User: Which surface of the target, a thioesterase domain-containing protein from Penicillium, does this minibinder cover?

Target: MMNSLLQGYRPTFKPHPLGREAESLLLLSPAQQMCYYNGKLFGGYIALLMDRIIADCCKPAVTAYLNTSYLQSVPPTAPILLRAWPDRVEGRKIFLKGSLQIPGKASQDWIEAVKTEALFIGPKDPE

Starting binder: PEEYVREREFEDPDGNKVTAVAEVRRSDDENRLQIKITIRDEDGNELRVNIDQPLDPDETIEDVVEAVEDGFPLFALIFSSRN

Predicted complex (target, then binder):
């Protein structure tokens, strides 16, 4: 089930002073039933995507919370650009930010449709 | 202001009981919904998901509440798949 929900998810990474940034371009499957609100993605599925891209910045840390703001509807047929990066580290607490972007109709650039702030907790013992 | 609370119990893949609680509230300022999902197991492990989204003109808050309830398995999946 998880593998089918993440079909096409392929993160790439860049160095960051606090670890790494993650980015994945994704074209969603049209068969997802989670899009039944007038052709838009269900917020729970978006939370799953944001959890995954953010986790890829800070493995093996685990999610404590996700605060997700939906700025615009995400059509199920649009390509989406997922991005995540660390914001602050306080011991085992890793504060991260995420962004889901879609193509803008009025411009050729990506526009931010979803914004996430998250807290992940690193392992108690180093490896 | 309108507030809806929904709760459901699940079993995770290992058979442990997991409780999901969703609170849906409408913000008067921007016609937005504030959705809090708390998922907790018997050992006190907890995941919180906070969602702030608009209420579209052709939706009712009841439509969104139903969708959130239907989405409890997905939130439970996030909880069970934590690293």
């Amino acid at each position: 089930m998880m593998n089918s929900l993440l079909q096409g998810y392929r993160p790439t990474f860049k160095p960051h002073p606090l670890g790494r940034e993650a980015e994945s371009l994704l074209l969603l499957s049209p068969a997802q039933q989670m899009c039944y609100y007038n052709g838009k993605l269900f917020g729970g599925y978006i939370a799953l995507l944001m959890d995954r891209i953010i986790a890829d910045c800070c493995k093996p840390a685990v999610t404590a919370y996700l605060n997700t703001s939906y700025l615009q509807s995400v059509p199920p047929t649009a390509p989406i650009l997922l991005r995540a990066w660390p914001d602050r580290v306080e011991g085992r607490k890793i504060f991260l930010k995420g962004s889901l972007q879609i193509p803008g109709k009025a411009s050729q650039d990506w526009i931010e449709a979803v914004k996430t702030e998250a807290l992940f907790i690193g392992p108690k013992d180093p490896e | 202001p309108e507030e809806y609370v929904r709760e459901r119990e699940f079993e995770d893949p290992d058979g442990n009981k997991v409780t999901a609680v969703a609170e849906v509230r409408r913000s008067d300022d921007e016609n937005r919904l504030q959705i809090k999902i708390t998922i907790r197991d018997e050992d006190g492990n907890e995941l919180r998901v906070n969602i702030d989204q608009p209420l579209d003109p052709d939706e009712t808050i009841e439509d969104v509440v139903e969708a959130v309830e239907d989405g409890f398995p997905l939130f439970a999946l996030i909880f069970s798949s934590r690293n």

Model: It covers an exposed strand edge, target Ala64 to Tyr70, which pairs with the binder's fourth strand. The binder's helix lies against a largely hydrophobic patch around target Gly44 and Leu48, and a binder loop reaches target Lys40. All structures and outcomes here come from computational prediction, with nothing measured.

User: Taking this as the parent sequence, does mutating alanine 67 to valine and phenylalanine 75 to glutamine weaken binding?

Model: Yes, predicted binding falls sharply. In the parent sequence, these helix residues rest against target Tyr37 and Gly44, respectively, while the variant has no reliable placement. Valine suits helices less well and glutamine is polar, so either could be responsible.

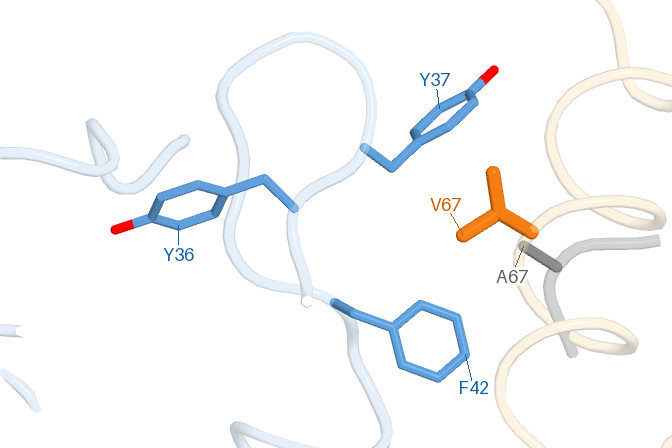
Alanine 67 to valine, with the old side chain gray, the new one orange, and target Tyr36, Tyr37 and Phe42 blue. Dashes in these pictures mark polar contacts in a single prediction; the text counts only contacts that most of the models share.

User: How would you describe the impact of arginine 32 to aspartate, phenylalanine 75 to methionine and isoleucine 78 to asparagine?

Model: Strongly negative, by prediction. Binder Arg32 normally hydrogen-bonds to the backbone of target Tyr70, while Phe75 and Ile78 cover the hydrophobic patch. No convincing complex forms, and the three effects cannot be separated.

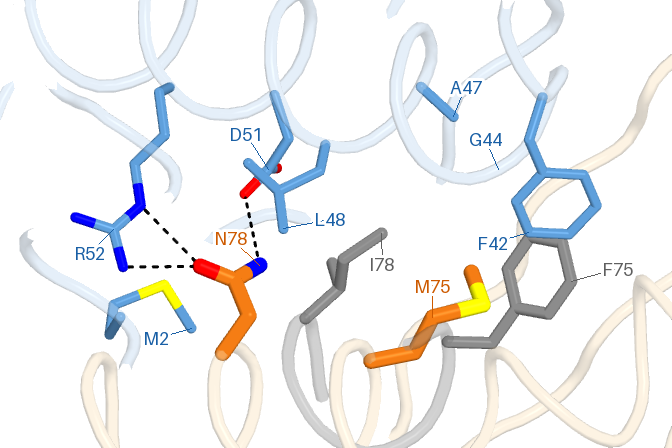
Isoleucine 78 to asparagine and phenylalanine 75 to methionine, near target Gly44, Ala47, Leu48 and Asp51.

User: Do alanine 67 to proline, phenylalanine 75 to asparagine and leucine 77 to phenylalanine impair binding?

Model: Yes, modelled binding is severely impaired. The original helix residues touch target Tyr37, Gly44 and Met2, but the variant's contacts are uncertain. Proline may break the helix, and asparagine offers little hydrophobic surface.

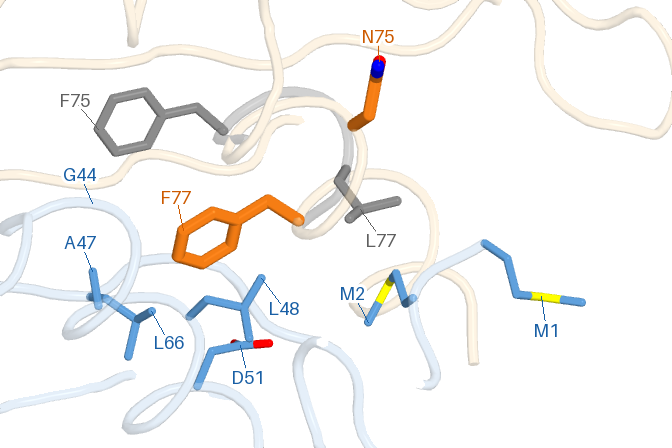
Leucine 77 to phenylalanine and phenylalanine 75 to asparagine, near target Met2, Gly44 and Leu48.

User: Consider leucine 47 to valine with serine 81 to asparagine. Does this raise, lower or preserve binding?

Model: It raises predicted binding, and the variant becomes the parent sequence. Binder Val47 sits against target Thr63 as leucine did, while position 81 gives up a marginal contact with target Met2. The contacts do not explain the gain, though valine's preference for strands may contribute.

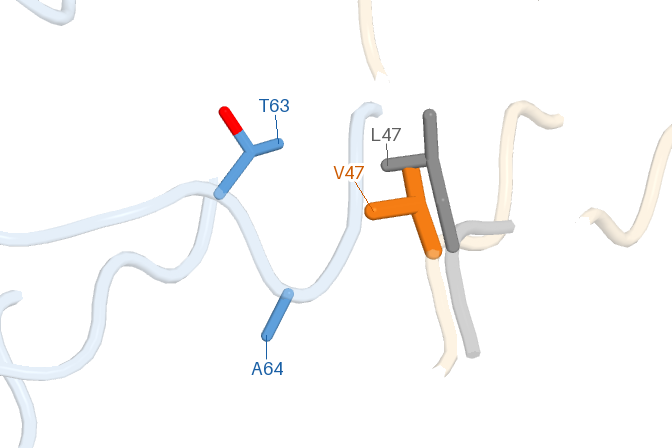
Leucine 47 to valine, beside target Thr63 and Ala64.

User: Weaker or stronger: the binder with glutamate 46 to threonine, valine 47 to glutamate and asparagine 81 to lysine?

Model: Much weaker in the prediction, with no dependable binding mode. Of the three original residues, only Val47 makes firm contact, at target Thr63. Burying a charge there could be costly.

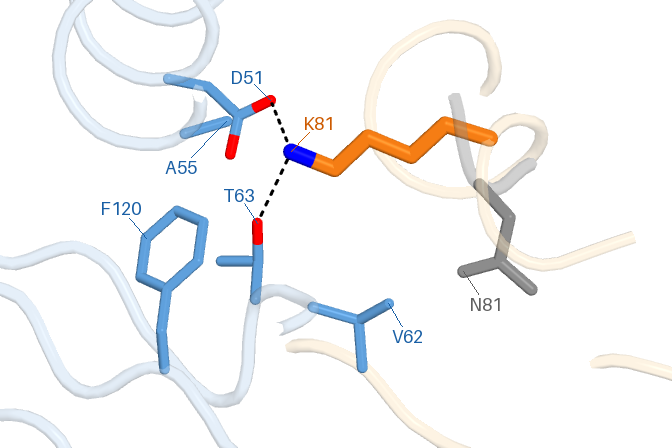
Asparagine 81 to lysine, near target Asp51, Val62 and Thr63.

User: Assess whether glutamate 46 to leucine with valine 47 to serine damages binding.

Model: It does; computed binding suffers badly. Binder position 46 stays peripheral, while Ser47 trades packing against target Thr63 for a hydrogen bond to its backbone. Together with the previous round, this suggests that position 47 prefers a nonpolar side chain.

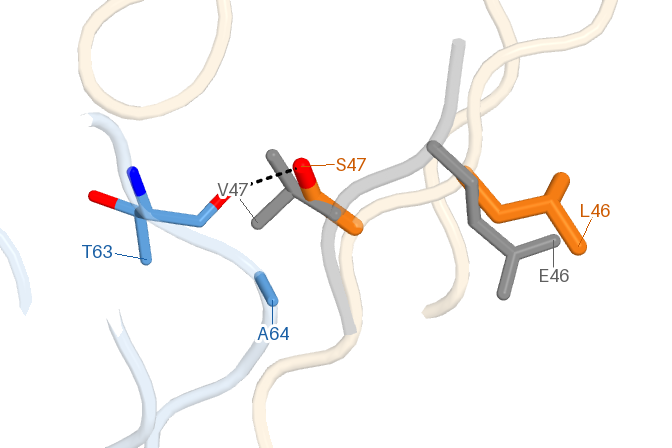
Valine 47 to serine and glutamate 46 to leucine, beside target Thr63 and Ala64.

User: Do arginine 48 to leucine, proline 54 to arginine and alanine 67 to serine weaken binding?

Model: No, predicted binding looks about the same, so the parent sequence stays. Binder Leu48 keeps the backbone pairing and adds contact with target Tyr65, and Ser67 still meets target Tyr37. Binder positions 32 and 54 both lose hold of target Tyr70, so gains and losses may cancel.

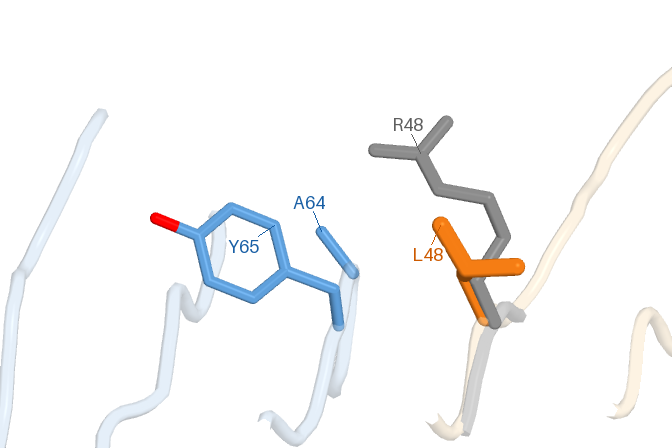
Arginine 48 to leucine, beside target Ala64 and Tyr65.

User: What is the impact of proline 54 to valine with leucine 77 to phenylalanine?

Model: Negative, the prediction suggests. Binder Phe77 touches target Met2 and Leu48 as leucine did, but positions 32 and 54 again let go of target Tyr70, perhaps without compensation this time.

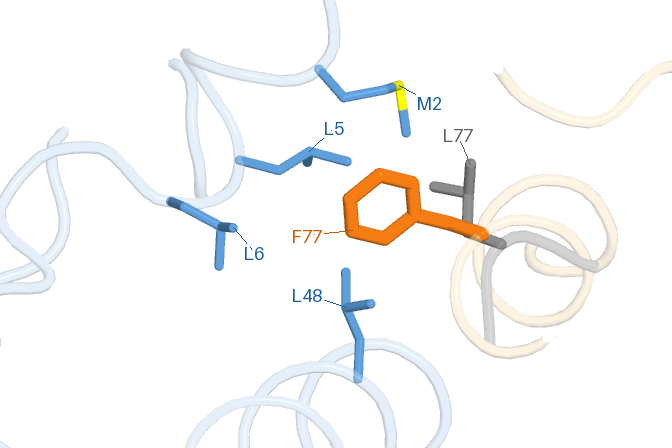
Leucine 77 to phenylalanine, among target Met2, Leu5, Leu6 and Leu48.

User: Do isoleucine 51 to methionine and glutamine 53 to glutamate impair binding?

Model: No, they improve modelled binding, and both enter the parent sequence. Both strand positions still lie against target Tyr70, and Met51 also reaches target Gly43. Elsewhere, binder Glu59 gains a hydrogen bond to target Asn38. Flexible methionine may fit better, but neither mutation is tested alone.

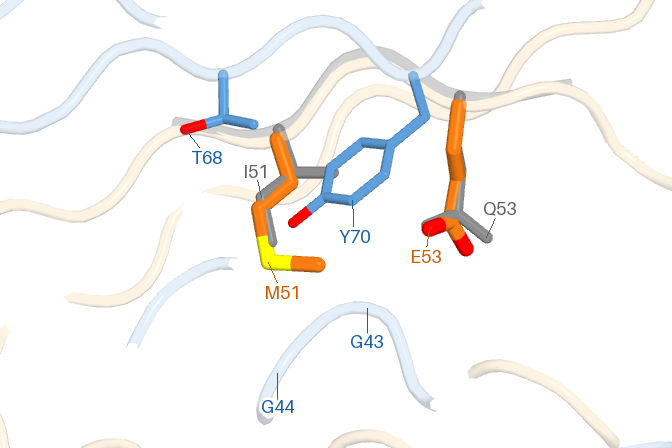
Isoleucine 51 to methionine and glutamine 53 to glutamate, near target Gly43 and Tyr70.

User: Consider glutamate 46 to serine with glutamate 59 to phenylalanine. Is binding raised, lowered or preserved?

Model: Lowered, by prediction. Binder position 46 still only grazes the target. In the loop, Phe59 leans on target Asn38 but loses glutamate's hydrogen bond to it and its contact with target Tyr37, suggesting a polar side chain fits better.

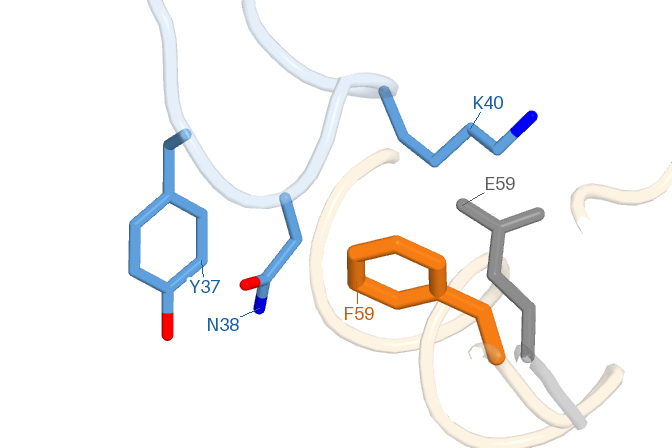
Glutamate 59 to phenylalanine, near target Tyr37, Asn38 and Lys40.

User: Weaker or stronger with glutamate 59 to valine and phenylalanine 75 to glutamine?

Model: Far weaker, as computed. Binder Val59 loses the hydrogen bond to target Asn38, and Gln75 keeps target Gly44 but loses Phe42. New contacts form with target Tyr37 and Asn38, yet backbone bonds to target Ala64 and Leu66 break, as though the binder's strand were peeling away.

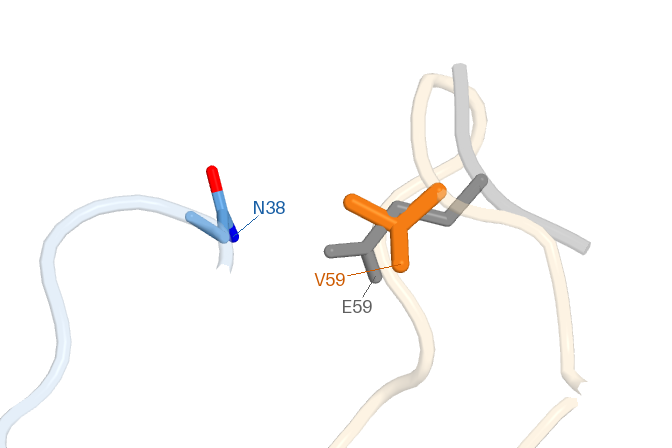
Glutamate 59 to valine near target Asn38, with the old binder overlaid on the new pose.

User: Assess whether arginine 32 to leucine, valine 49 to methionine and isoleucine 78 to glutamate damage binding.

Model: They do; predicted binding suffers greatly, and no trustworthy complex emerges. Binder Ile78 normally nestles among target Ala47, Leu48, Asp51 and Leu66, where glutamate would probably bury a charge beside another acid. Losing Arg32's hydrogen bond or enlarging the marginal Val49 could also hurt.

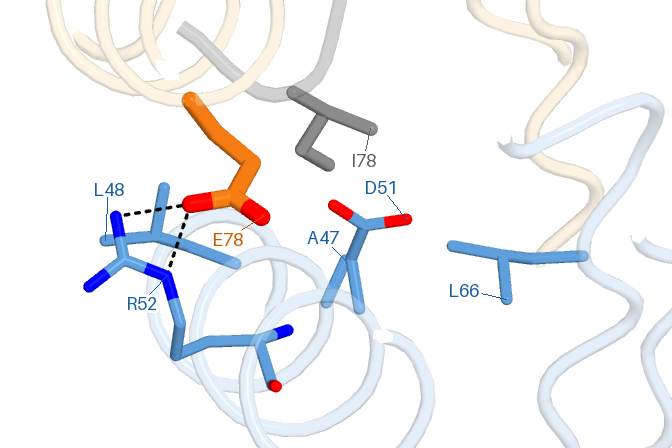
Isoleucine 78 to glutamate, among target Ala47, Leu48, Asp51 and Leu66.

User: Do valine 47 to isoleucine and methionine 51 to proline weaken binding?

Model: Yes, drastically in the prediction, which leaves the binder's position unresolved. The original residues touch target Thr63, Gly43 and Tyr70. Isoleucine is a conservative swap, so the likelier cause is proline distorting the pairing strand.

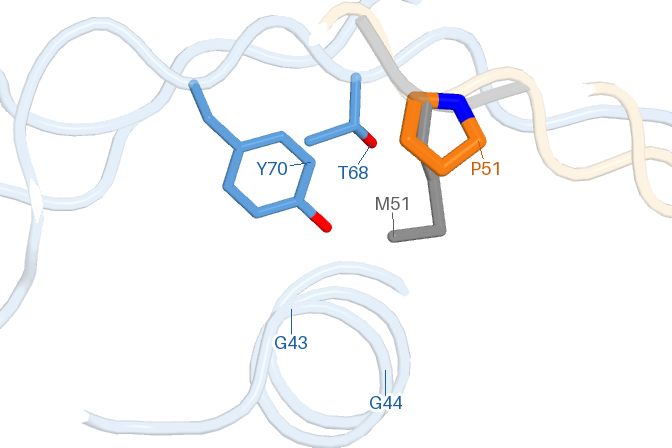
Methionine 51 to proline near target Gly43 and Tyr70, with the variant overlaid on the earlier pose.

User: How would you describe the impact of arginine 32 to asparagine, glutamate 53 to serine and asparagine 83 to leucine?

Model: Very negative, as modelled. Binder Asn32 loses the hydrogen bond to target Tyr70, Ser53 still touches that tyrosine, and Leu83 has no lasting contact. The helix contacts also rearrange. The shorter side chains may support the strand's end less well.

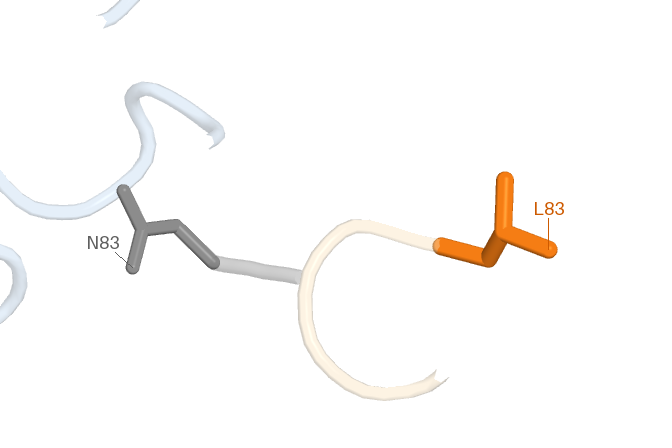
Asparagine 83 to leucine, with the old binder overlaid on the new pose and no target residue near enough to draw.

User: Do arginine 48 to phenylalanine and leucine 74 to tyrosine impair binding?

Model: No; predicted binding is left roughly intact, and the parent sequence stays. Binder Phe48 keeps the pairing and lies against target Tyr65, while Tyr74 remains in the hydrophobic patch and hydrogen-bonds to target Met34's backbone. Contacts lost by binder Met51 and Glu59 may offset these gains.

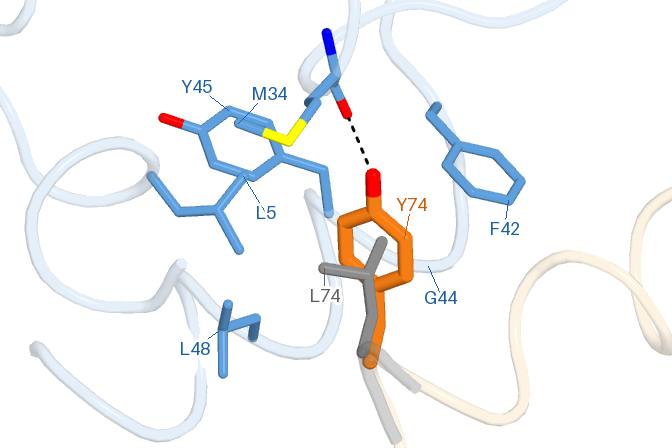
Leucine 74 to tyrosine, among target Leu5, Met34, Phe42 and Tyr45.

User: Consider leucine 33 to alanine, aspartate 56 to glutamate and glutamate 59 to glutamine. Do they raise, lower or preserve binding?

Model: They raise computed binding, giving a new parent sequence. The longer Glu56 keeps the salt bridge to target Lys40 and adds packing against it and Tyr37. Binder Gln59 shifts its hydrogen bond from target Asn38 to Lys40, while binder Pro54 and Asp58 gain bonds to target Lys40 and Tyr37, respectively. Ala33 makes no lasting contact, so the loop is the plausible, though unproven, source.

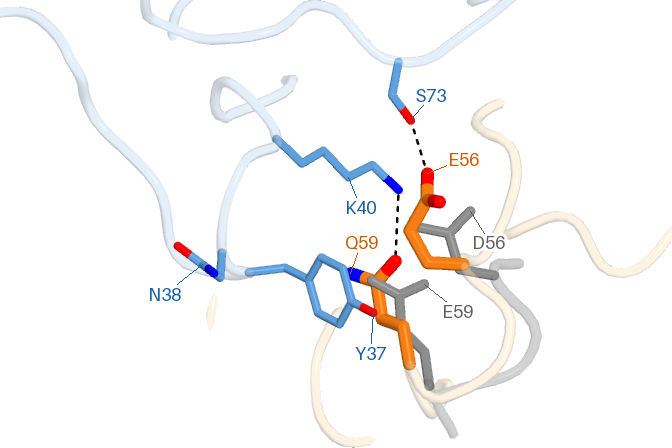
Glutamate 59 to glutamine and aspartate 56 to glutamate, near target Tyr37, Asn38 and Lys40.

User: Weaker or stronger with glutamate 53 to methionine and aspartate 63 to glycine?

Model: Weaker, by prediction. Binder Met53 still meets target Tyr70 and Gly63's backbone bonds to target Tyr37, but binder Pro54, Glu56 and Asp58 each lose a contact gained in the previous round. Glycine may also loosen the helix.

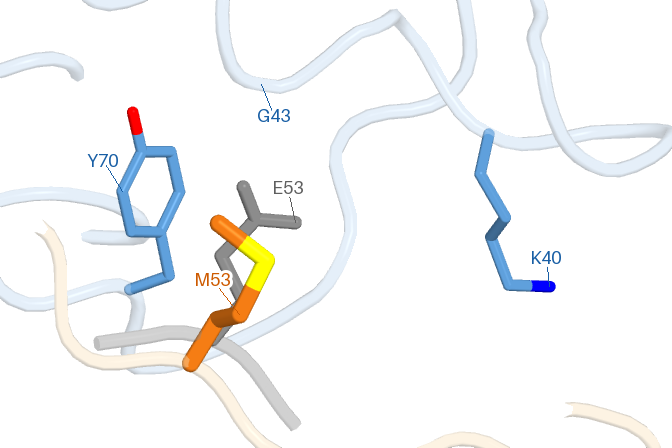
Glutamate 53 to methionine, near target Lys40, Gly43 and Tyr70.

User: Assess whether asparagine 50 to tyrosine with glutamine 59 to tyrosine damages binding.

Model: It does; modelled binding suffers heavily. Binder Tyr50 keeps the backbone pairing but loses the hydrogen bond to target Asn67. Tyr59 loses the bond to target Lys40, and neighboring loop contacts go too. Bulky rings seem poor substitutes for these amides.

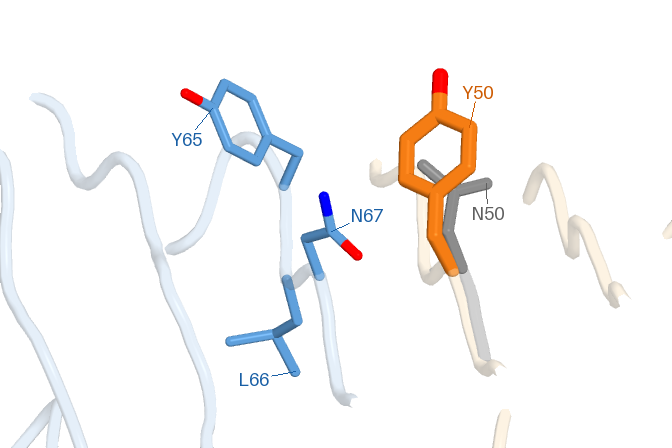
Asparagine 50 to tyrosine, beside target Tyr65, Leu66 and Asn67.

User: Which design comes out best?

Model: The current parent sequence, predicted to be far better than the start. It carries the new residues Ala33, Val47, Met51, Glu53, Glu56, Gln59 and Asn81.

Final binder: PEEYVREREFEDPDGNKVTAVAEVRRSDDENRAQIKITIRDEDGNEVRVNMDEPLEPDQTIEDVVEAVEDGFPLFALIFSNRN

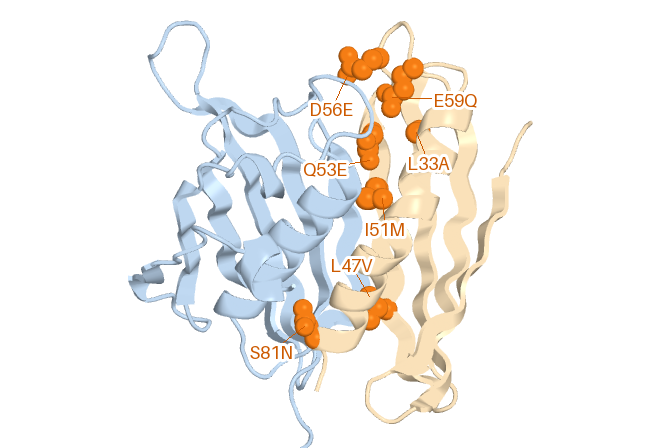
The final complex, with the target pale blue, the binder pale orange and side chains that differ from the start as orange spheres.

User: What does this target want from a binder?

Model: The predictions favor a regular strand whose positions 48, 50 and 52 pair with the backbone of target Ala64 to Tyr70. Side-chain preferences are inferences, because the mutations come in groups. Binder position 48 tolerates leucine or phenylalanine, while 47 suits a compact nonpolar residue and 50 an amide that bonds to target Asn67. Binder Arg32, Met51, Glu53 and Pro54 gather around target Tyr70.

On the binder's helix, the predictions favor hydrophobic Leu74, Phe75, Leu77 and Ile78 over the patch around target Phe42, Gly44 and Leu48. In its loop, they favor polar Glu56, Asp58 and Gln59 engaging target Tyr37 and Lys40.

They disfavor designs with polar residues at binder positions 47, 75 or 78, hydrophobic or aromatic residues at 59, or proline within the helix or the middle of the pairing strand.